# Side-chain changes in a minibinder against a Tylenchina CID domain-containing protein

The target was a CID domain-containing protein from Tylenchina, possibly a single domain of it.

Target sequence: MDSEVMITFNKALLSVTESKAPISKQKIFDITKAAMNAIRYFKHVVLAIEKFLVKCRSEHKLSGLYVMDSILRQAKKQYKHKDVFAPRFAVNLQNTFTNILTCDTNDRLKVVRVINLWQANEIFKDEK

Starting binder: MSPESKEIILEALEGFGGIPKAEVREFNRMVEAGASDEELERERRKNLRAFIRFMRFITELTEELEAQ

Backbone model:
């Protein structure tokens, strides 16, 4: 995808690996803003994040989760029931999470914290 | 949280890791076998419900161990 907003998003996402973990709050904010600006390409945004989480080194898995979490929370706040990001991430959620869990051992309890927040805020729910 | 409680939670996370690979393999098999869009959507919802149950389990375990 070569649109300006997707180029900006992909560059911002790649920058996660260019700095020392943990990812800064400012970098999370910048990537989230770029993702929201690219919402019409949400399938490509989600795919890019999923690919990042598959391929990145263990030291960046938690940072990728924090980016994913930030996008999910912002999209829910901004779009509520019209959010496209949570339904799209849900398609491959378990596989994505398996890759997140290859993070460093010291980061796994921080992953648990994110799980607890997602449960409390109903980020993913079954709409039966 | 005690080191023992942290180890219990970490072990629960480790036990999760094999199930999602089996679910992805089955979904891919269904695609290759020509499953309908309706059948694939039903399978995706089943897998999402399983993940929601996993998240609930982790949350309940965390709360139980923190209460000790």
């Amino acid at each position: 995808m070569d649109s300006e907003v997707m180029i900006t998003f992909n560059k911002a996402l790649l920058s996660v690996t260019e700095s020392k973990a943990p990812i800064s709050k400012q970098k999370i904010f910048d990537i989230t803003k770029a993702a929201m600006n690219a919402i019409r390409y949400f399938k490509h945004v989600v795919l890019a994040i999923e690919k990042f989480l598959v391929k990145c080194r263990s030291e960046h898995k938690l940072s990728g989760l924090y980016v994913m979490d930030s996008i999910l929370r912002q999209a829910k706040k901004q779009y509520k029931h019209k959010d496209v990001f949570a339904p799209r991430f849900a398609v491959n959620l378990q596989n994505t999470f398996t890759n997140i869990l290859t993070c460093d051992t010291n980061d796994r309890l921080k992953v648990v914290r994110v799980i607890n927040l997602w449960q409390a805020n109903e980020i993913f729910k079954d709409e039966k | 949280m005690s080191p023992e409680s942290k180890e219990i939670i970490l072990e629960a996370l480790e036990g999760f890791g094999g199930i999602p690979k089996a679910e992805v393999r089955e979904f891919n098999r269904m695609v290759e076998a020509g499953a309908s869009d309706e059948e694939l959507e039903r399978e995706r919802r089943k897998n999402l419900r399983a993940f929601i149950r996993f998240m609930r389990f982790i949350t309940e375990l965390t709360e139980e161990l923190e209460a000790q």

All structures and shifts in binding described here were predicted by computer, and none was measured.

## 1. Positions 58 and 59

Changing I to L at position 58 and T to V at position 59 gave a large predicted loss against the starting binder, the first parent. Binder I58 had rested on target I115, while T59 hydrogen-bonded to target N116 and touched Q119. Valine lacks threonine's hydroxyl, a possible cause, but the candidate had no reliable bound structure to inspect.

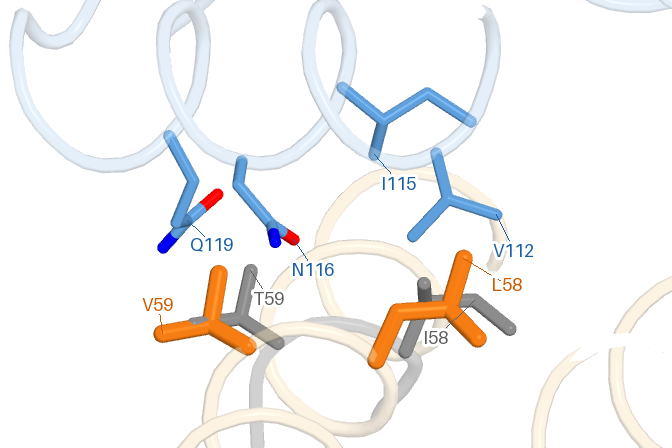
I to L at position 58 and T to V at position 59, with old side chains gray, new ones orange, and target V112, I115, N116 and Q119 blue. Each close-up shows one of several predicted models, with close polar atoms joined by dashes; the text goes by what most predictions agree on, which may be fewer bonds.

## 2. Positions 13 and 59

L to E at position 13, with T to N at position 59, was predicted to be severely damaging. The binder could not be placed with confidence. Its L13 had nestled among target L101, R108 and V112, a largely nonpolar site where burying a carboxylate would probably be costly. Asparagine may also have disturbed the hydrogen bond to target N116.

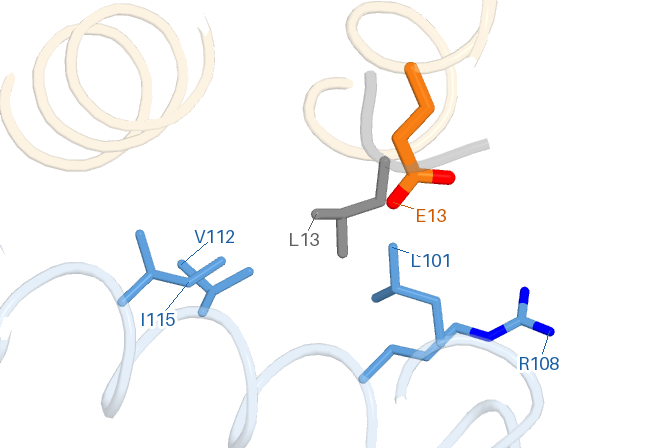
L to E at position 13, overlaid on the parent's pose beside target L101, R108 and V112.

## 3. Positions 54 and 56

A large predicted loss followed F to R at position 54 and R to Y at position 56. Binder F54 and R56 had only grazed target I115 and Q119, respectively, so their contacts did not explain why the candidate lacked a convincing binding mode.

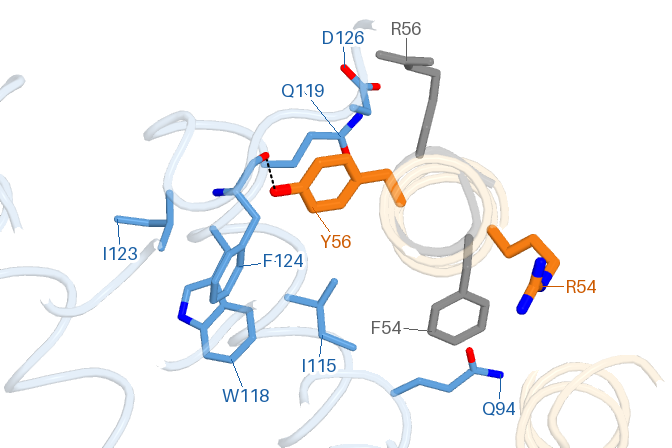
F to R at position 54 and R to Y at position 56, near target I115, W118 and Q119.

## 4. Positions 51 and 58

F to L at position 51 plus I to H at position 58 was predicted to be highly damaging. No dependable complex emerged. Binder F51 had lain against target L93, Q94 and F97, and I58 against target I115. Shrinking the first side chain and making the second polar plausibly weakened that packing.

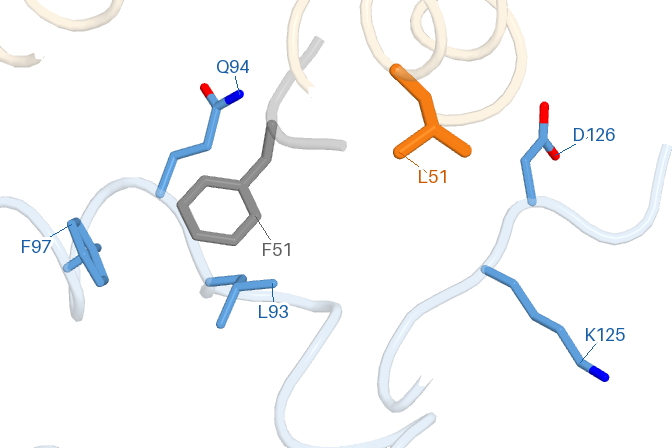
F to L at position 51, superimposed on the parent's pose with target L93, Q94 and F97.

## 5. Positions 55 and 58

M to Q at position 55 and I to L at position 58 produced a predicted gain, and this candidate became the parent. Binder M55 had contacted target I115 and F124. Glutamine stayed against I115 and used its amide to hydrogen-bond to target Q119, while L58 reached target V112 as well as I115. Elsewhere, binder F51 met target W118, and binder T59 and T62 gained hydrogen bonds to target N116, the former involving backbone.

Neither change was tested alone. Still, L58 had also appeared in candidate 1, which cast more suspicion on the valine there.

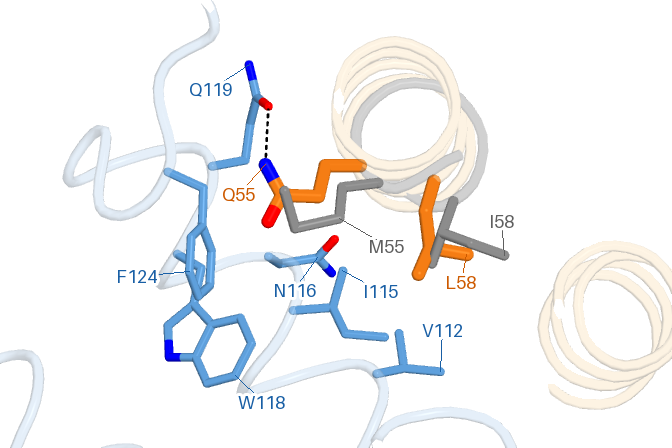
M to Q at position 55 and I to L at position 58, with target V112, I115, Q119 and F124.

## 6. Positions 10 and 17

Against the new parent, L to I at position 10 and G to W at position 17 brought a steep predicted loss. Binder L10 had touched target R108 and L109, whereas isoleucine kept only L109. Tryptophan leaned on target L101, which glycine had scarcely reached. The lost contact or the ring's bulk could have outweighed that addition.

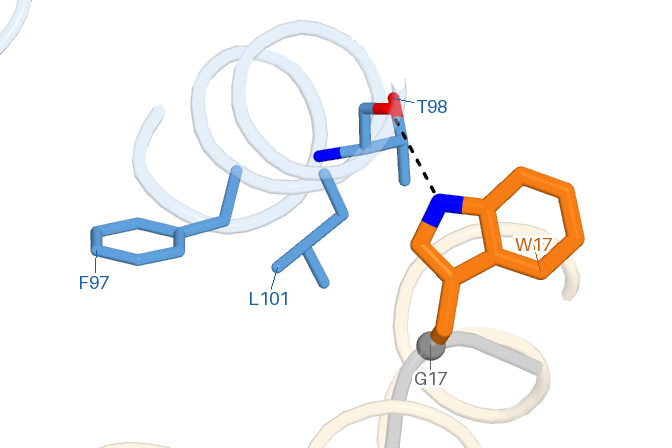
G to W at position 17, beside target F97, T98 and L101.

## 7. Positions 44 and 49

R to Q at position 44 and R to Y at position 49 were together predicted to be very damaging. Binder R44 had merely brushed target V91, but R49 had formed a salt bridge with target D126. Removing both positive charges may have made the binder less suited to that acidic loop, though the candidate's placement was too uncertain to tell.

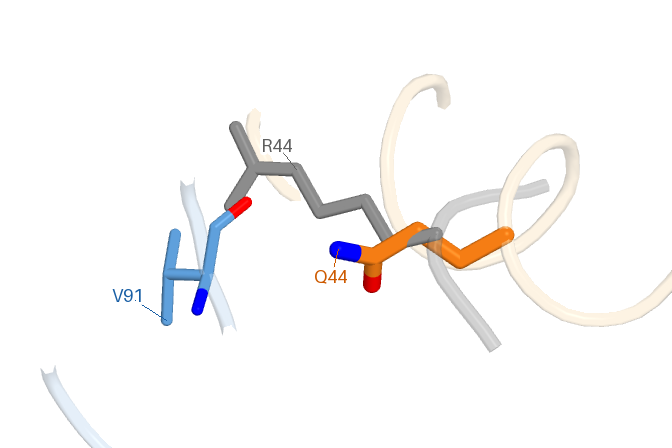
R to Q at position 44, laid over the parent's pose near target V91.

## 8. Positions 9 and 52

I to L at position 9, with I to V at position 52, was predicted to be tolerated, with little difference either way, so the parent stayed. Binder I9 had rested on target L109 and V112, while leucine only skimmed L109. Valine preserved the contacts with target F124, K125 and D126, suggesting that a smaller branched side chain sufficed there. Binder L13 also picked up target V111.

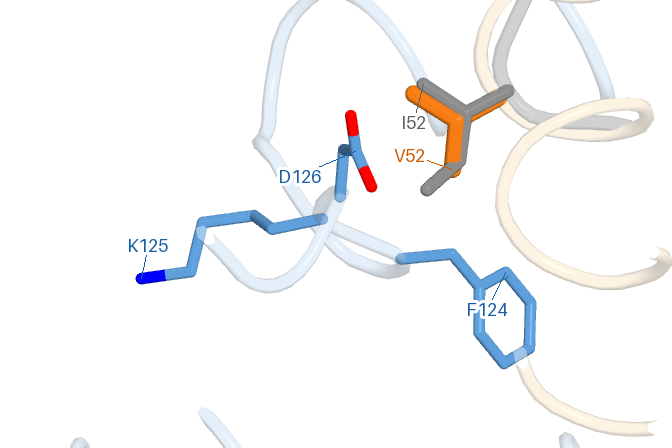
I to V at position 52, against target F124, K125 and D126.

## 9. Positions 17 and 21

Pairing G to W at position 17 with K to N at position 21 led to a large predicted loss. Tryptophan reached target F97 and L101, and asparagine hydrogen-bonded to target T98, where lysine had packed. However, binder L13 lost target R108, and binder P20 lost target Q94. Both candidates carrying W17 fared badly, hinting that the ring displaced its neighbours.

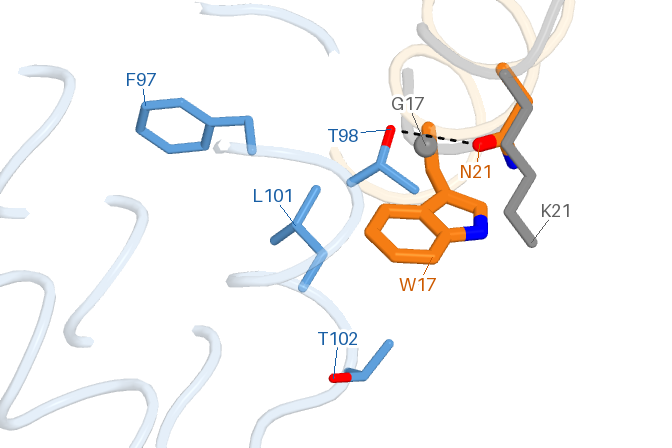
G to W at position 17 and K to N at position 21, with target F97, T98 and L101.

## 10. Positions 10 and 51

The candidate with L to M at position 10 and F to R at position 51 showed a heavy predicted loss. It had no trustworthy bound arrangement. Binder L10 had contacted target R108 and L109, and F51 had sat among target L93, F97 and W118. Putting a charge into that hydrophobic cluster seemed the likelier problem.

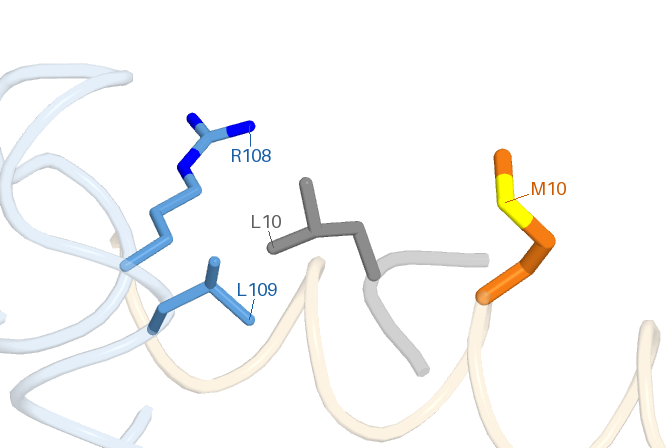
L to M at position 10, mapped onto the parent's pose beside target R108 and L109.

## 11. Positions 6 and 62

K to S at position 6 and T to N at position 62 were jointly predicted to be strongly damaging. Binder K6 had lain along target L109, and T62 had hydrogen-bonded to target N116. Serine was perhaps too short and asparagine differently angled, but the model settled on no clear complex.

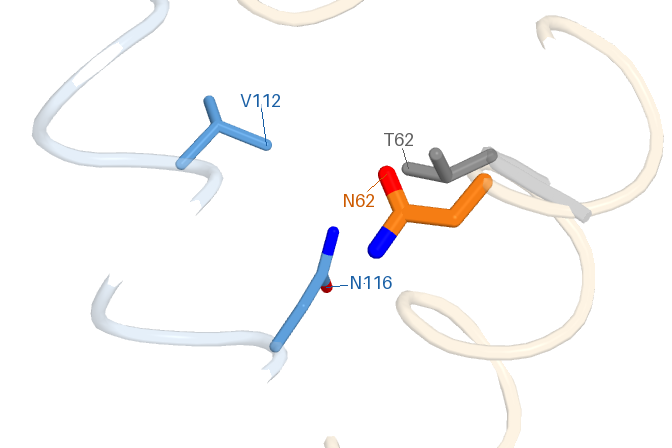
T to N at position 62, overlaid on the parent's pose near target V112 and N116.

## 12. Positions 10 and 23

L to E at position 10 with E to D at position 23 caused a major predicted loss. The binding geometry became uncertain. Glutamate might have paired with target R108, but it also put a charge where leucine had covered target L109. Aspartate shortened a side chain that had reached target Q94.

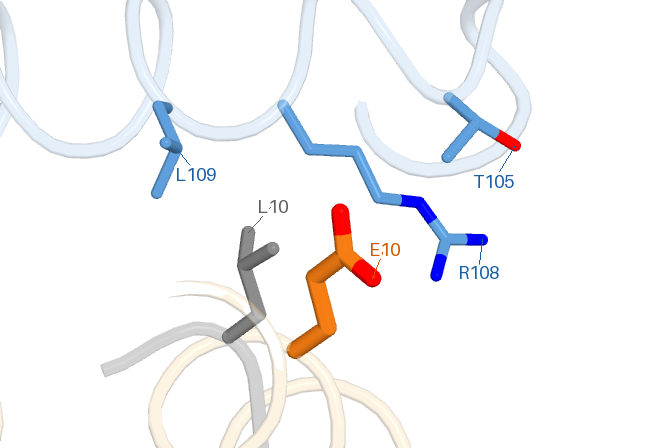
L to E at position 10, with target T105, R108 and L109.

## 13. Positions 20 and 48

P to A at position 20 and L to A at position 48 were together predicted to be highly advantageous, and both entered the parent. Binder P20 had packed against target Q94, and L48 against target A90. The alanines made only light contact, A20 with target Q94, F97 and T98, and A48 with A90. Binder L13 gained target F97, while R49 lost its salt bridge to target D126.

These contacts did not readily explain so large a predicted gain. Replacing proline may have relaxed the first helix, or smaller side chains may have let the binder seat better.

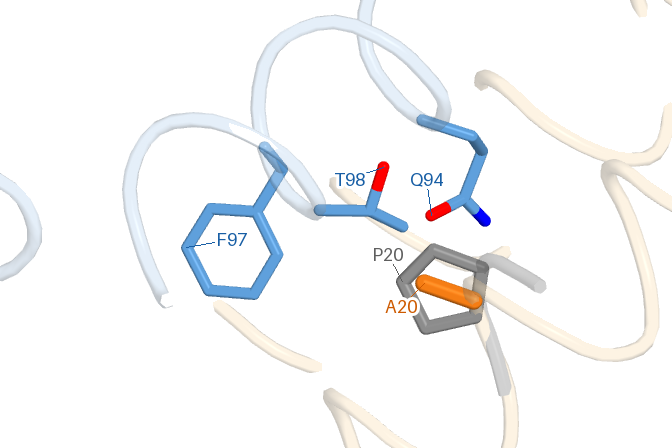
P to A at position 20, facing target Q94, F97 and T98.

## 14. Positions 16 and 50

F to M at position 16 and A to T at position 50 yielded a predicted gain and were carried forward. Flexible methionine kept phenylalanine's contact with target F97, and threonine settled against target Q94, which alanine had hardly reached. Binder A20 now packed against target Q94 and F97, and F51 against target I115. That closer fit apparently outweighed the packing lost between binder N47 and target Q94, and between binder L58 and target V112.

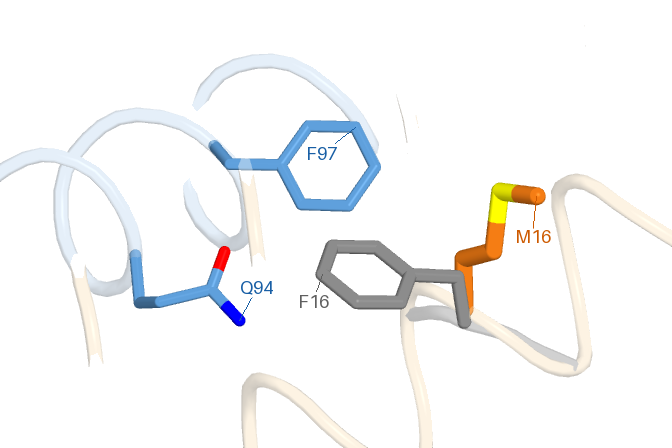
F to M at position 16, near target Q94 and F97.

## 15. Positions 45 and 54

R to T at position 45 plus F to L at position 54 resulted in a large predicted loss. Binder position 45 traded a glancing contact with target E127 for one with V91. Binder F54 by now rested on target F97, whereas leucine found no lasting partner. Binder L58 regained target V112, but T59 lost its backbone hydrogen bond with target N116.

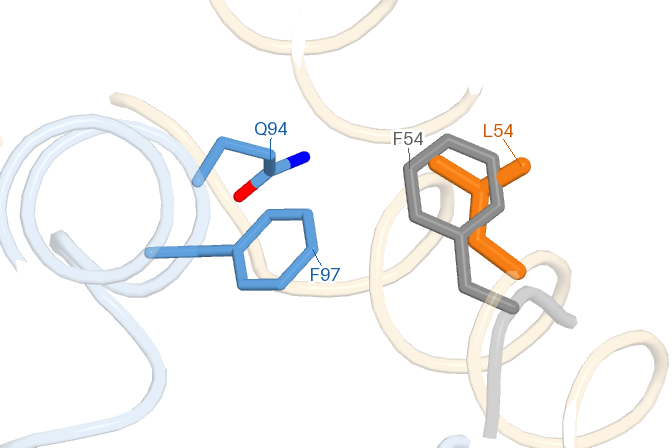
F to L at position 54, beside target Q94 and F97.

## 16. Positions 54 and 56

F to L at position 54, this time with R to K at position 56, was predicted to be damaging, though less so than candidate 15. Leucine again lost target F97, while lysine lay closer against target Q119 than arginine had. Binder N47 and L58 recovered contacts with target Q94 and V112, but binder T50 and F51 lost target Q94 and I115. The missing aromatic ring was the shared suspect in both candidates.

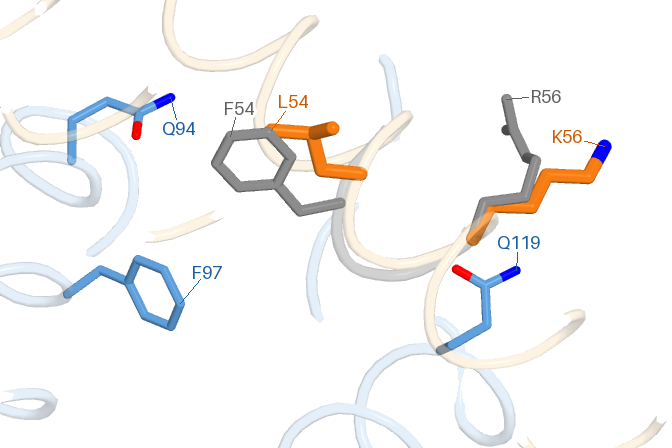
F to L at position 54 and R to K at position 56, with target Q94, F97 and Q119.

## What the target wanted from a binder

Candidate 14 was the best overall, a large predicted gain over the start with a confidently modelled interface. Its new residues were M16, A20, A48, T50, Q55 and L58.

Final binder: MSPESKEIILEALEGMGGIAKAEVREFNRMVEAGASDEELERERRKNARTFIRFQRFLTELTEELEAQ

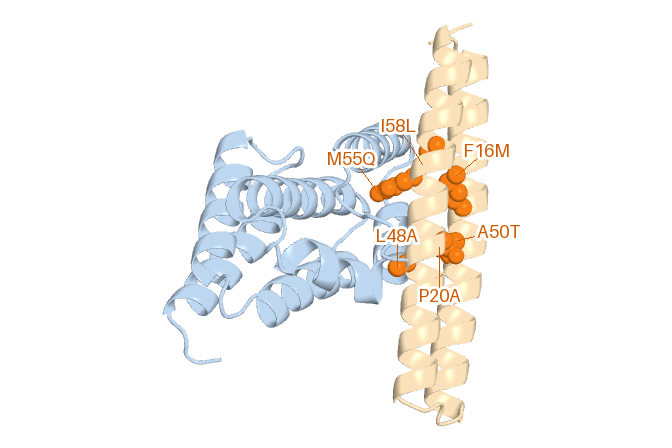
The final complex, with the target pale blue, the binder pale orange and side chains differing from the start as orange spheres.

The predictions favored hydrophobic cover for target L93, F97, L101, L109, V112, I115 and W118. The binder supplied it through aromatic F51 and F54 and nonpolar I9, L10, L13, M16 and L58, with isoleucine or valine at position 52 against the target's F124 loop. They also favored neutral hydrogen-bonding groups alongside: an amide at binder position 55 for target Q119, and hydroxyls at 59 and 62 for target N116. Near target A90 and Q94, small side chains suited binder positions 20, 48 and 50, with E23 hydrogen-bonding to Q94.

The predictions disfavored charges at binder positions 10, 13 and 51, tryptophan at 17, and losing the ring at 54 or the threonines at 59 and 62. Replacing binder R44 and R49 together also fared poorly, although the salt bridge itself appeared dispensable. Since changes always came in pairs, each single-position preference remained an inference.